The target is an ornithine decarboxylase antizyme from the Agaricomycotina fungi, possibly a single domain of the protein. Antizymes restrain polyamine synthesis by inhibiting ornithine decarboxylase.

Target sequence: MEGVSAKWEGAVLALPGRERALYVDGAGVENVHLKECIVALLELADEHLSCTSLVICLPKAAPDLGEILHAMMYVGGQVVTRPPFPVAGEYILVGIGL

The starting design is an 88-residue minibinder: MTIKIGLKGINENIILVSIVFGENEEYSYKPPAKFMKDYEDLYKQKKGFEMNFEVEFDENDPEDKKKAKEEIKKFLKEFKKELEKLKQ

Predicted starting complex, target first:
């Protein structure tokens, strides 16, 4: 029952006029394990993929959404209000600067 | 601990990523379609290339972690080199 195994699917997008960012699907990760995954993803995005930010895509219907958002904002996350591409309405994007 | 990294370079601006922590998971290059409605057309392009990487290390051993980071760095340098070939 431990989050030792995790899979993240996403994309690096370096669109013209926008900063290079790693966008990942955040579904299925609980709040207590989210920080460990975010730290690892931040390191990969910054040191190895040359991104300037990490963006996590969260379902609005997530049962713990409020707690997850609070935890992410506490570590410097901000809701992305102007994504560089159309975003499905059931998702919210939270960006963390590198 | 095992880290698996799959990268599919569509072009220099778009790289599909699959990152697996732990064992018994297979690579998946599904676009993040759940939040990007127009993204699906991009991964259907056949000009890209794939590179896959896997490393196993003891996460409790600082030296082993350092070696794993260096191997990841080498892999990503090779990926960037191959990606540059798409610029022509």
């Amino acid at each position: 029952m431990e989050g030792v195994s995790a899979k993240w699917e996403g994309a690096v997008l370096a669109l013209p006029g926008r900063e290079r960012a790693l966008y990942v699907d955040g579904a299925g990760v609980e709040n207590v394990h989210l920080k460990e995954c975010i730290v690892a993803l931040l390191e990969l995005a910054d040191e190895h993929l040359s991104c300037t930010s990490l963006v996590i895509c969260l379902p609005k219907a997530a049962p713990d959404l409020g707690e997850i958002l609070h935890a992410m904002m506490y570590v410097g996350g901000q809701v992305v209000t102007r994504p560089p591409f159309p975003v499905a309405g059931e998702y919210i994007l939270v960006g963390i600067g590198l | 601990m095992t880290i698996k990294i799959g990268l599919k370079g569509i072009n220099e601006n778009i790289i599909l990523v699959s990152i697996v922590f732990g064992e018994n998971e297979e690579y998946s290059y599904k676009p993040p379609a759940k939040f990007m409605k127009d993204y699906e057309d991009l991964y259907k392009q056949k000009k890209g290339f794939e590179m896959n990487f896997e490393v196993e290390f003891d996460e409790n051993d600082p030296e082993d972690k350092k070696k794993a980071k260096e191997e990841i760095k080498k892999f990503l340098k090779e990926f960037k080199k191959e990606l540059e070939k798409l610029k022509q």

The site centers on an exposed target strand, running from about Ala6 to Leu13, which pairs with the binder's second strand through backbone hydrogen bonds. Beside it lies a helical surface that includes the target's Ala40, Leu44, His48 and Leu49, while Cys57, Phe85 and Tyr91 form another patch. None of these binders was made or assayed, and every structure and binding effect is a prediction.

Each variant carries one substitution in the binder and is compared with the current lead, initially the starting design.

## E26Q in a loop

E26Q leaves predicted binding about the same and is not kept. Glu26 and Gln26 both hydrogen-bond to the target's Lys7 through their backbone, an interaction that does not require a charged side chain.

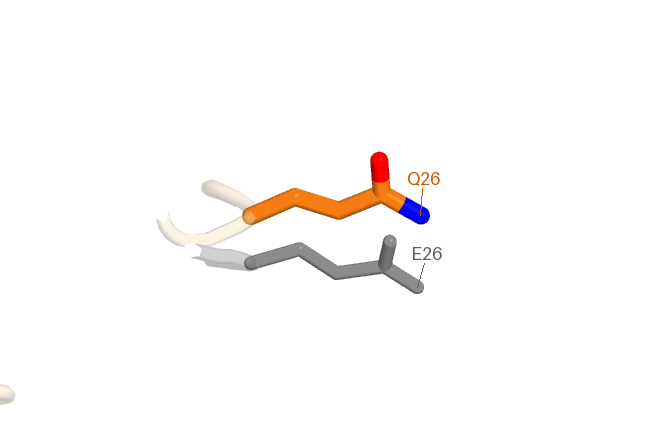
E26Q is shown with the old side chain gray and the new one orange; target residues are blue in these close-ups, though none is near enough to appear here. Only one of the repeated predictions is pictured each time, with dashes for its possible hydrogen bonds; the description keeps to bonds found in a majority of the models.

## F35L in the first helix

The F35L variant ranks level with the current lead, which stays in place. Phe35 rests against the target's Cys57 and Tyr91, whereas the smaller leucine retains Cys57 but loses Tyr91. New contacts elsewhere, including one between binder Phe21 and target Ala6, may offset the loss.

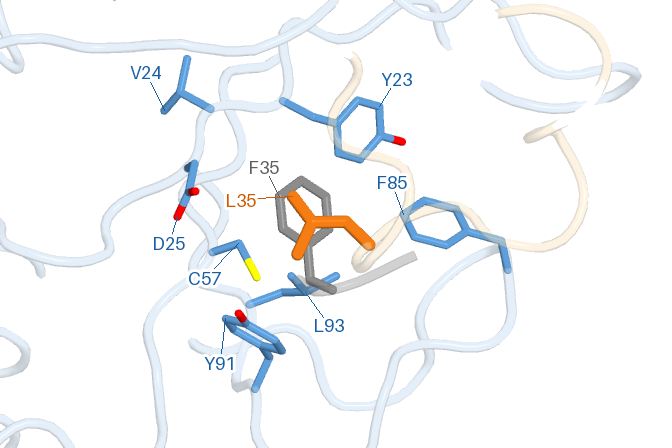
F35L is shown with target Tyr23, Val24, Asp25, Cys57, Phe85, Tyr91 and Leu93.

## L76F in the second helix

L76F is predicted to improve binding, and this variant becomes the current lead. Leu76 touches the target's His48 and Leu49; phenylalanine keeps both and also reaches Leu44. The larger ring probably covers this mostly nonpolar surface more fully. Elsewhere, binder Ile19 gains contact with target Leu41 and binder Lys37 forms a backbone hydrogen bond with target Pro86, although the salt bridge from binder Lys69 to target Glu43 disappears.

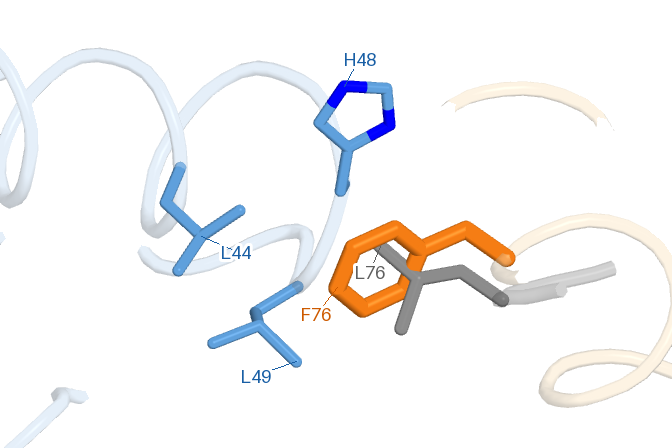
L76F is shown with target Leu44, His48 and Leu49.

## E25G in a loop

With E25G, the ranking is essentially unchanged, and the substitution is dropped. Glu25 only grazes the target's Ser5 and Lys7, and glycine remains marginally in contact with Ser5. In this pose, removing the side chain appears to sacrifice little.

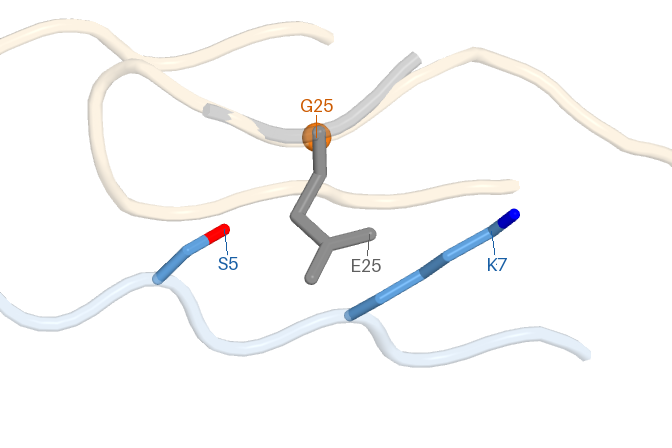
E25G is shown with target Ser5 and Lys7.

## N13M in a loop

N13M makes no appreciable difference to predicted binding, so Asn13 stays. Methionine preserves the backbone pairing with the target's Ala14 but exchanges asparagine's additional hydrogen bond for nonpolar contact with the same residue. The two arrangements seem to serve about equally well.

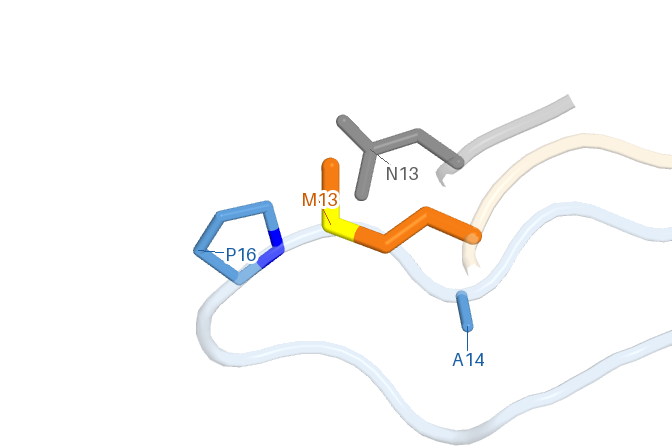
N13M is shown with target Ala14 and Pro16.

## F76N in the second helix

The F76N variant is expected to be a much weaker binder and is rejected. Asparagine still touches the target's His48 and hydrogen-bonds to the backbone of Glu47, but it loses Leu44 and Leu49. A small polar amide is probably a poor replacement for a ring that shields these leucines from water, even with a new hydrogen bond.

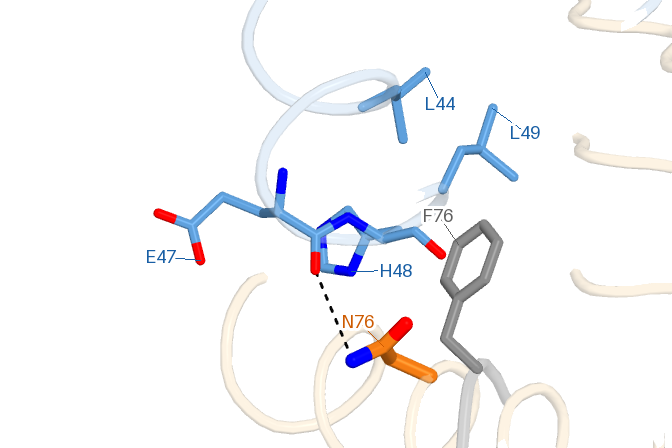
F76N is shown with target Leu44, Glu47, His48 and Leu49.

## I5E in the first strand

I5E ranks far lower than the current lead and is discarded. Ile5 has only slight contact with the target's Leu44, and with glutamate there the complex cannot be modelled reliably. Such a small contact does not explain the result. One possibility is that Ile5 supports the binder's own hydrophobic core, where a charge would be costly.

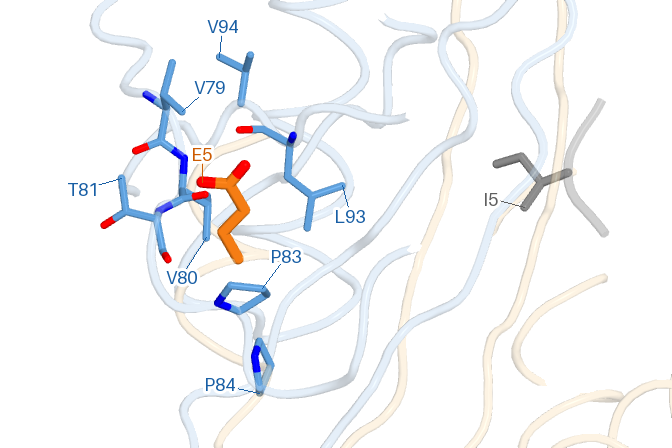
I5E, laid onto the earlier design's pose, is shown with target Val79, Val80, Thr81, Pro83, Pro84, Leu93 and Val94.

## V17T in the second strand

V17T is predicted to stabilize the complex and joins L76F in the current lead. Val17 pairs with the backbone of the target's Gly10 and touches Leu22. Threonine preserves both interactions and adds a further hydrogen bond to the Gly10 backbone. It has nearly the same branched shape as valine, so it can plausibly supply a hydroxyl without disturbing the fit. Next door, binder Ser18 gains a hydrogen bond to target Glu9.

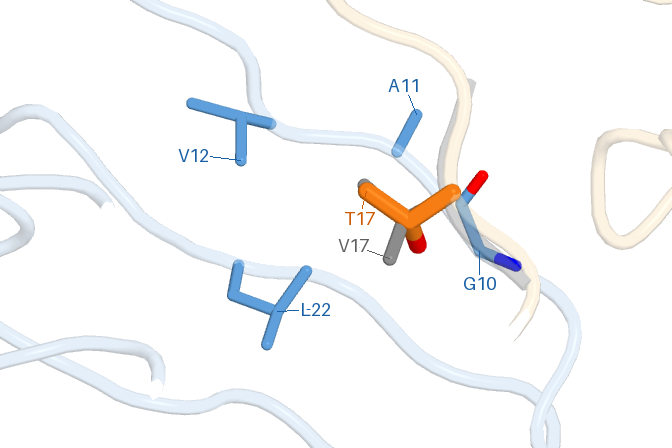
V17T is shown with target Gly10, Ala11, Val12 and Leu22.

## V20I in the second strand

Predicted binding holds steady with V20I, and the current lead keeps its valine. Both side chains lie against the target's Lys7, and isoleucine's extra carbon finds no new partner.

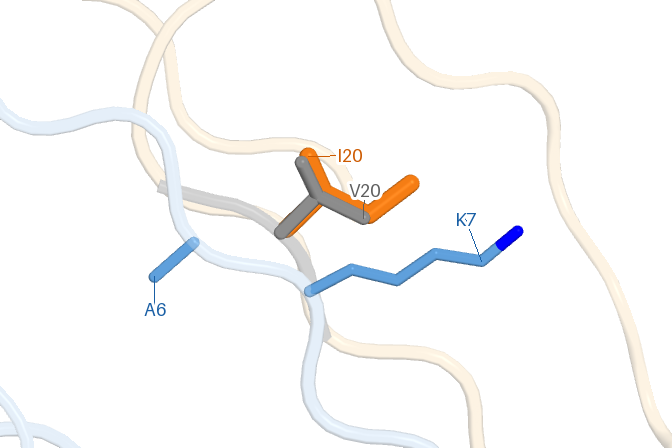
V20I is shown with target Ala6 and Lys7.

## F76Y in the second helix

F76Y gives a poorer predicted binder and is not retained. Tyrosine hydrogen-bonds to the target's Arg20 and keeps contact with His48 and Leu49, but loses Leu44. Accommodating the hydroxyl may draw the ring away from that leucine. As with asparagine at this position, a new hydrogen bond does not appear to repay the lost nonpolar contact.

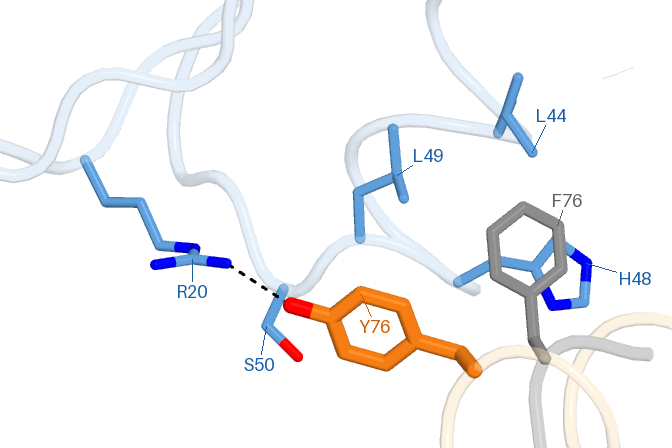
F76Y is shown with target Arg20, Leu44, His48, Leu49 and Ser50.

## E26P in a loop

The E26P variant ranks alongside the current lead without replacing it. The backbone hydrogen bond to the target's Lys7 survives. Because proline has no amide hydrogen to donate, the bond presumably uses the carbonyl oxygen, which glutamate, glutamine and proline all provide.

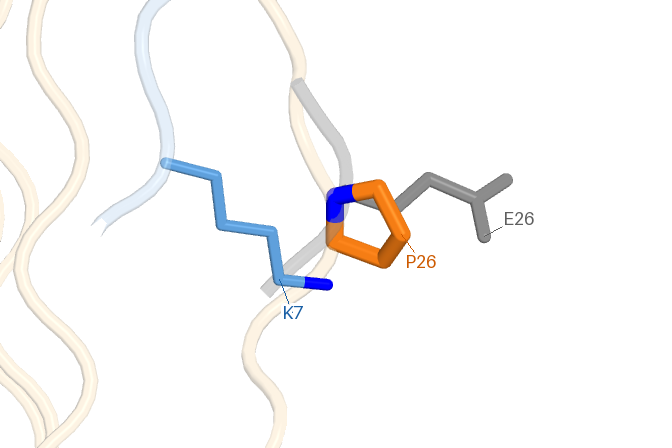
E26P is shown with target Lys7.

## F21Y in the second strand

F21Y is predicted to impair binding, so Phe21 remains. Phenylalanine nestles among the target's Met1, Trp8, Cys37, Ala40 and Leu41. Tyrosine maintains the backbone pairing with Ala6 but loses Cys37 and Leu41, and its hydroxyl gains no hydrogen bond to the target. This hydrophobic pocket seems poorly suited to a ring with a polar tip.

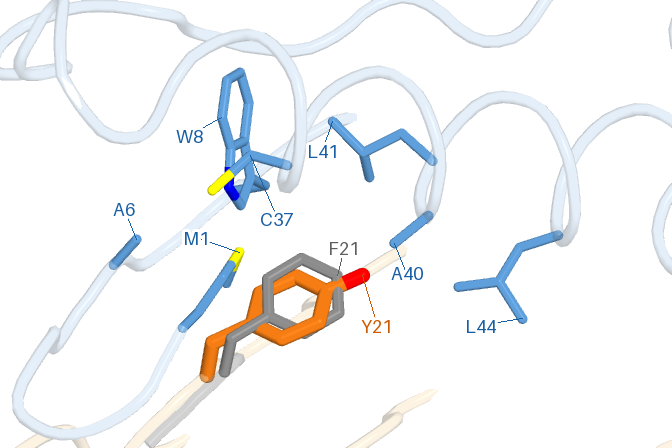
F21Y is shown with target Met1, Ala6, Trp8, Cys37, Ala40, Leu41 and Leu44.

## T17D in the second strand

T17D is predicted to destabilize the complex severely and is set aside. Aspartate retains the backbone pairing with the target's Gly10 but loses both threonine's extra hydrogen bond and the contact with Leu22. It probably places a negative charge in nonpolar surroundings, and it is also less suited to a strand than valine or threonine. Tolerance of a hydroxyl need not extend to a carboxylate.

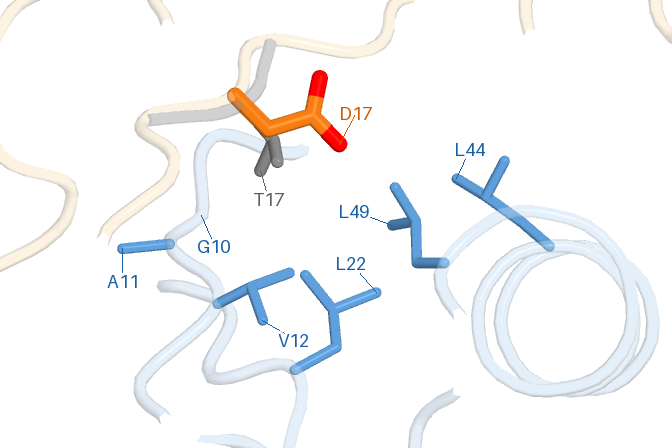
T17D is shown with target Gly10, Ala11, Val12, Leu22, Leu44 and Leu49.

## I19M in the second strand

The I19M variant ranks lower, leaving the current lead unchanged. Ile19 touches the target's Leu41 and Leu44 while pairing with the backbone of Trp8. Methionine keeps the pairing and Leu44 but loses Leu41, and several binder contacts with target Met1 also disappear. Both side chains are hydrophobic, which suggests that isoleucine's compact, branched shape matters here.

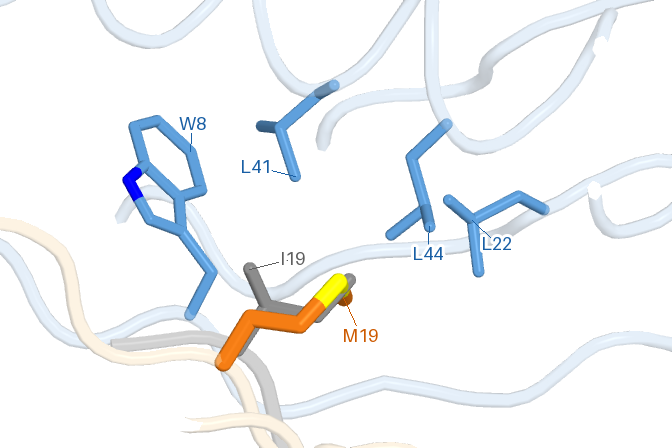
I19M is shown with target Trp8, Leu22, Leu41 and Leu44.

## K80L in the second helix

K80L has little effect on the ranking and is not carried forward. Lys80 just brushes the target's Glu47 and His48, and leucine merely skims His48. Added hydrophobicity seems to offer little this far toward the edge of the interface.

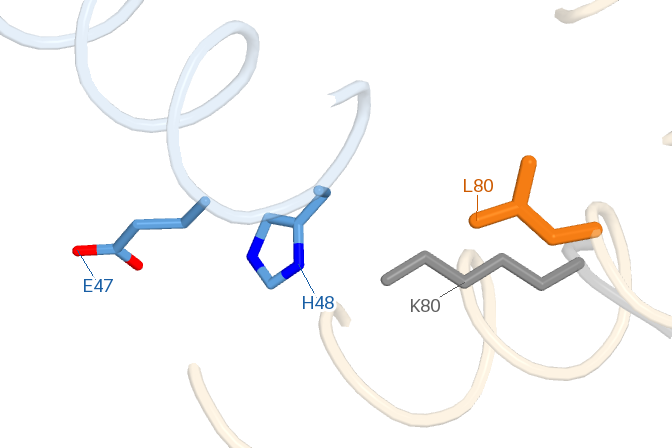
K80L is shown with target Glu47 and His48.

## L16F in the second strand

Predicted binding with L16F matches that of the current lead, so leucine stays. Leu16 makes glancing contact with the target's Gly10 and Ala11, while phenylalanine settles against Ala11. Binder Glu26 meanwhile loses its hydrogen bond to target Lys7. The small alanine may offer the ring too little surface for a net gain.

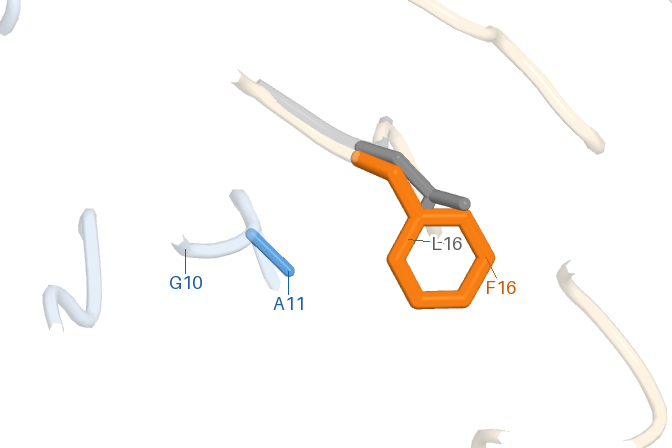
L16F is shown with target Gly10 and Ala11.

## P31A in the first helix

The P31A variant is expected to be a stronger binder and becomes the current lead. Pro31 has only marginal contact with the target's Gly10. Alanine sits against Glu9 and Asp25 and forms a backbone hydrogen bond to Glu9. Replacing proline frees an amide NH, a likely donor to that carboxylate. Binder Glu25 also gains a salt bridge with target Lys7, and binder Phe35 a backbone hydrogen bond with target Ala88, so the benefit may extend beyond the substituted position.

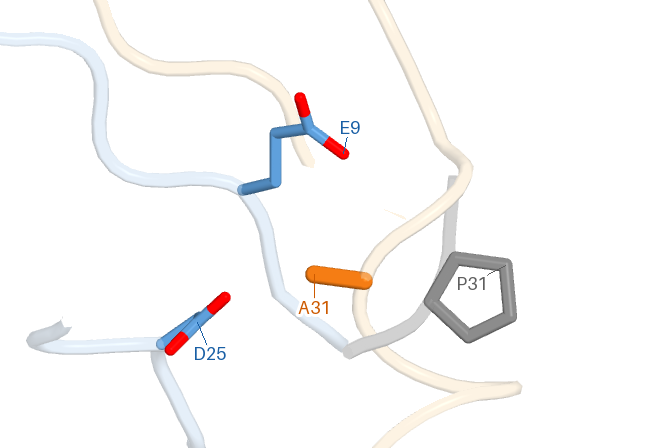
P31A, with the old binder laid onto the new pose, is shown with target Glu9 and Asp25.

## The resulting design

The best design combines L76F, V17T and P31A. It ranks far higher than the starting design, and its interface is predicted with confidence.

Final sequence: MTIKIGLKGINENIILTSIVFGENEEYSYKAPAKFMKDYEDLYKQKKGFEMNFEVEFDENDPEDKKKAKEEIKKFFKEFKKELEKLKQ

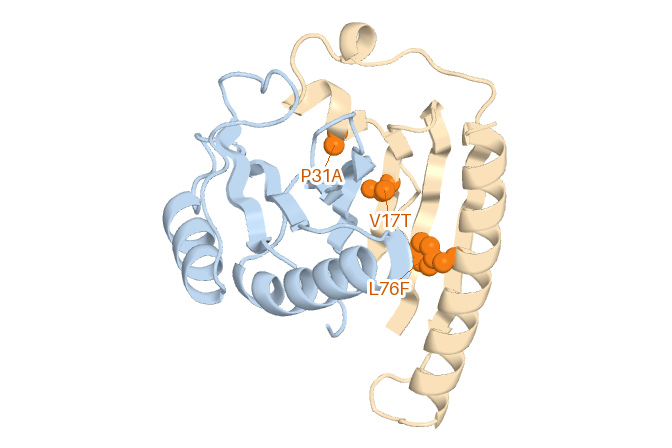
The whole final complex is shown with the target pale blue, the binder pale orange and the side chains that differ from the start as orange spheres.

The predictions favor a binder that pairs its backbone with the target's exposed strand and fits closely against the neighboring hydrophobic surface. Binder positions 13, 15, 17, 19 and 21 carry the pairing. Position 17 does best with threonine, which adds a hydrogen bond to target Gly10 while still touching Leu22. Position 19 favors branched isoleucine against target Leu41 and Leu44. Phenylalanine is preferred both at 21, in the pocket beside target Trp8, and at 76, across target Leu44, His48 and Leu49. At 31, alanine leaves the backbone free to hydrogen-bond with target Glu9.

Binder Phe35 and Met36 cover the patch around target Phe85, although leucine serves about as well at 35. The substitutions tried at binder positions 13, 16, 20, 25, 26 and 80 make little predicted difference. The models disfavor acidic side chains at 5 and 17, methionine at 19, tyrosine at 21, and asparagine or tyrosine at 76. On this target, a new hydrogen bond appears most useful when the nonpolar contacts around it are preserved.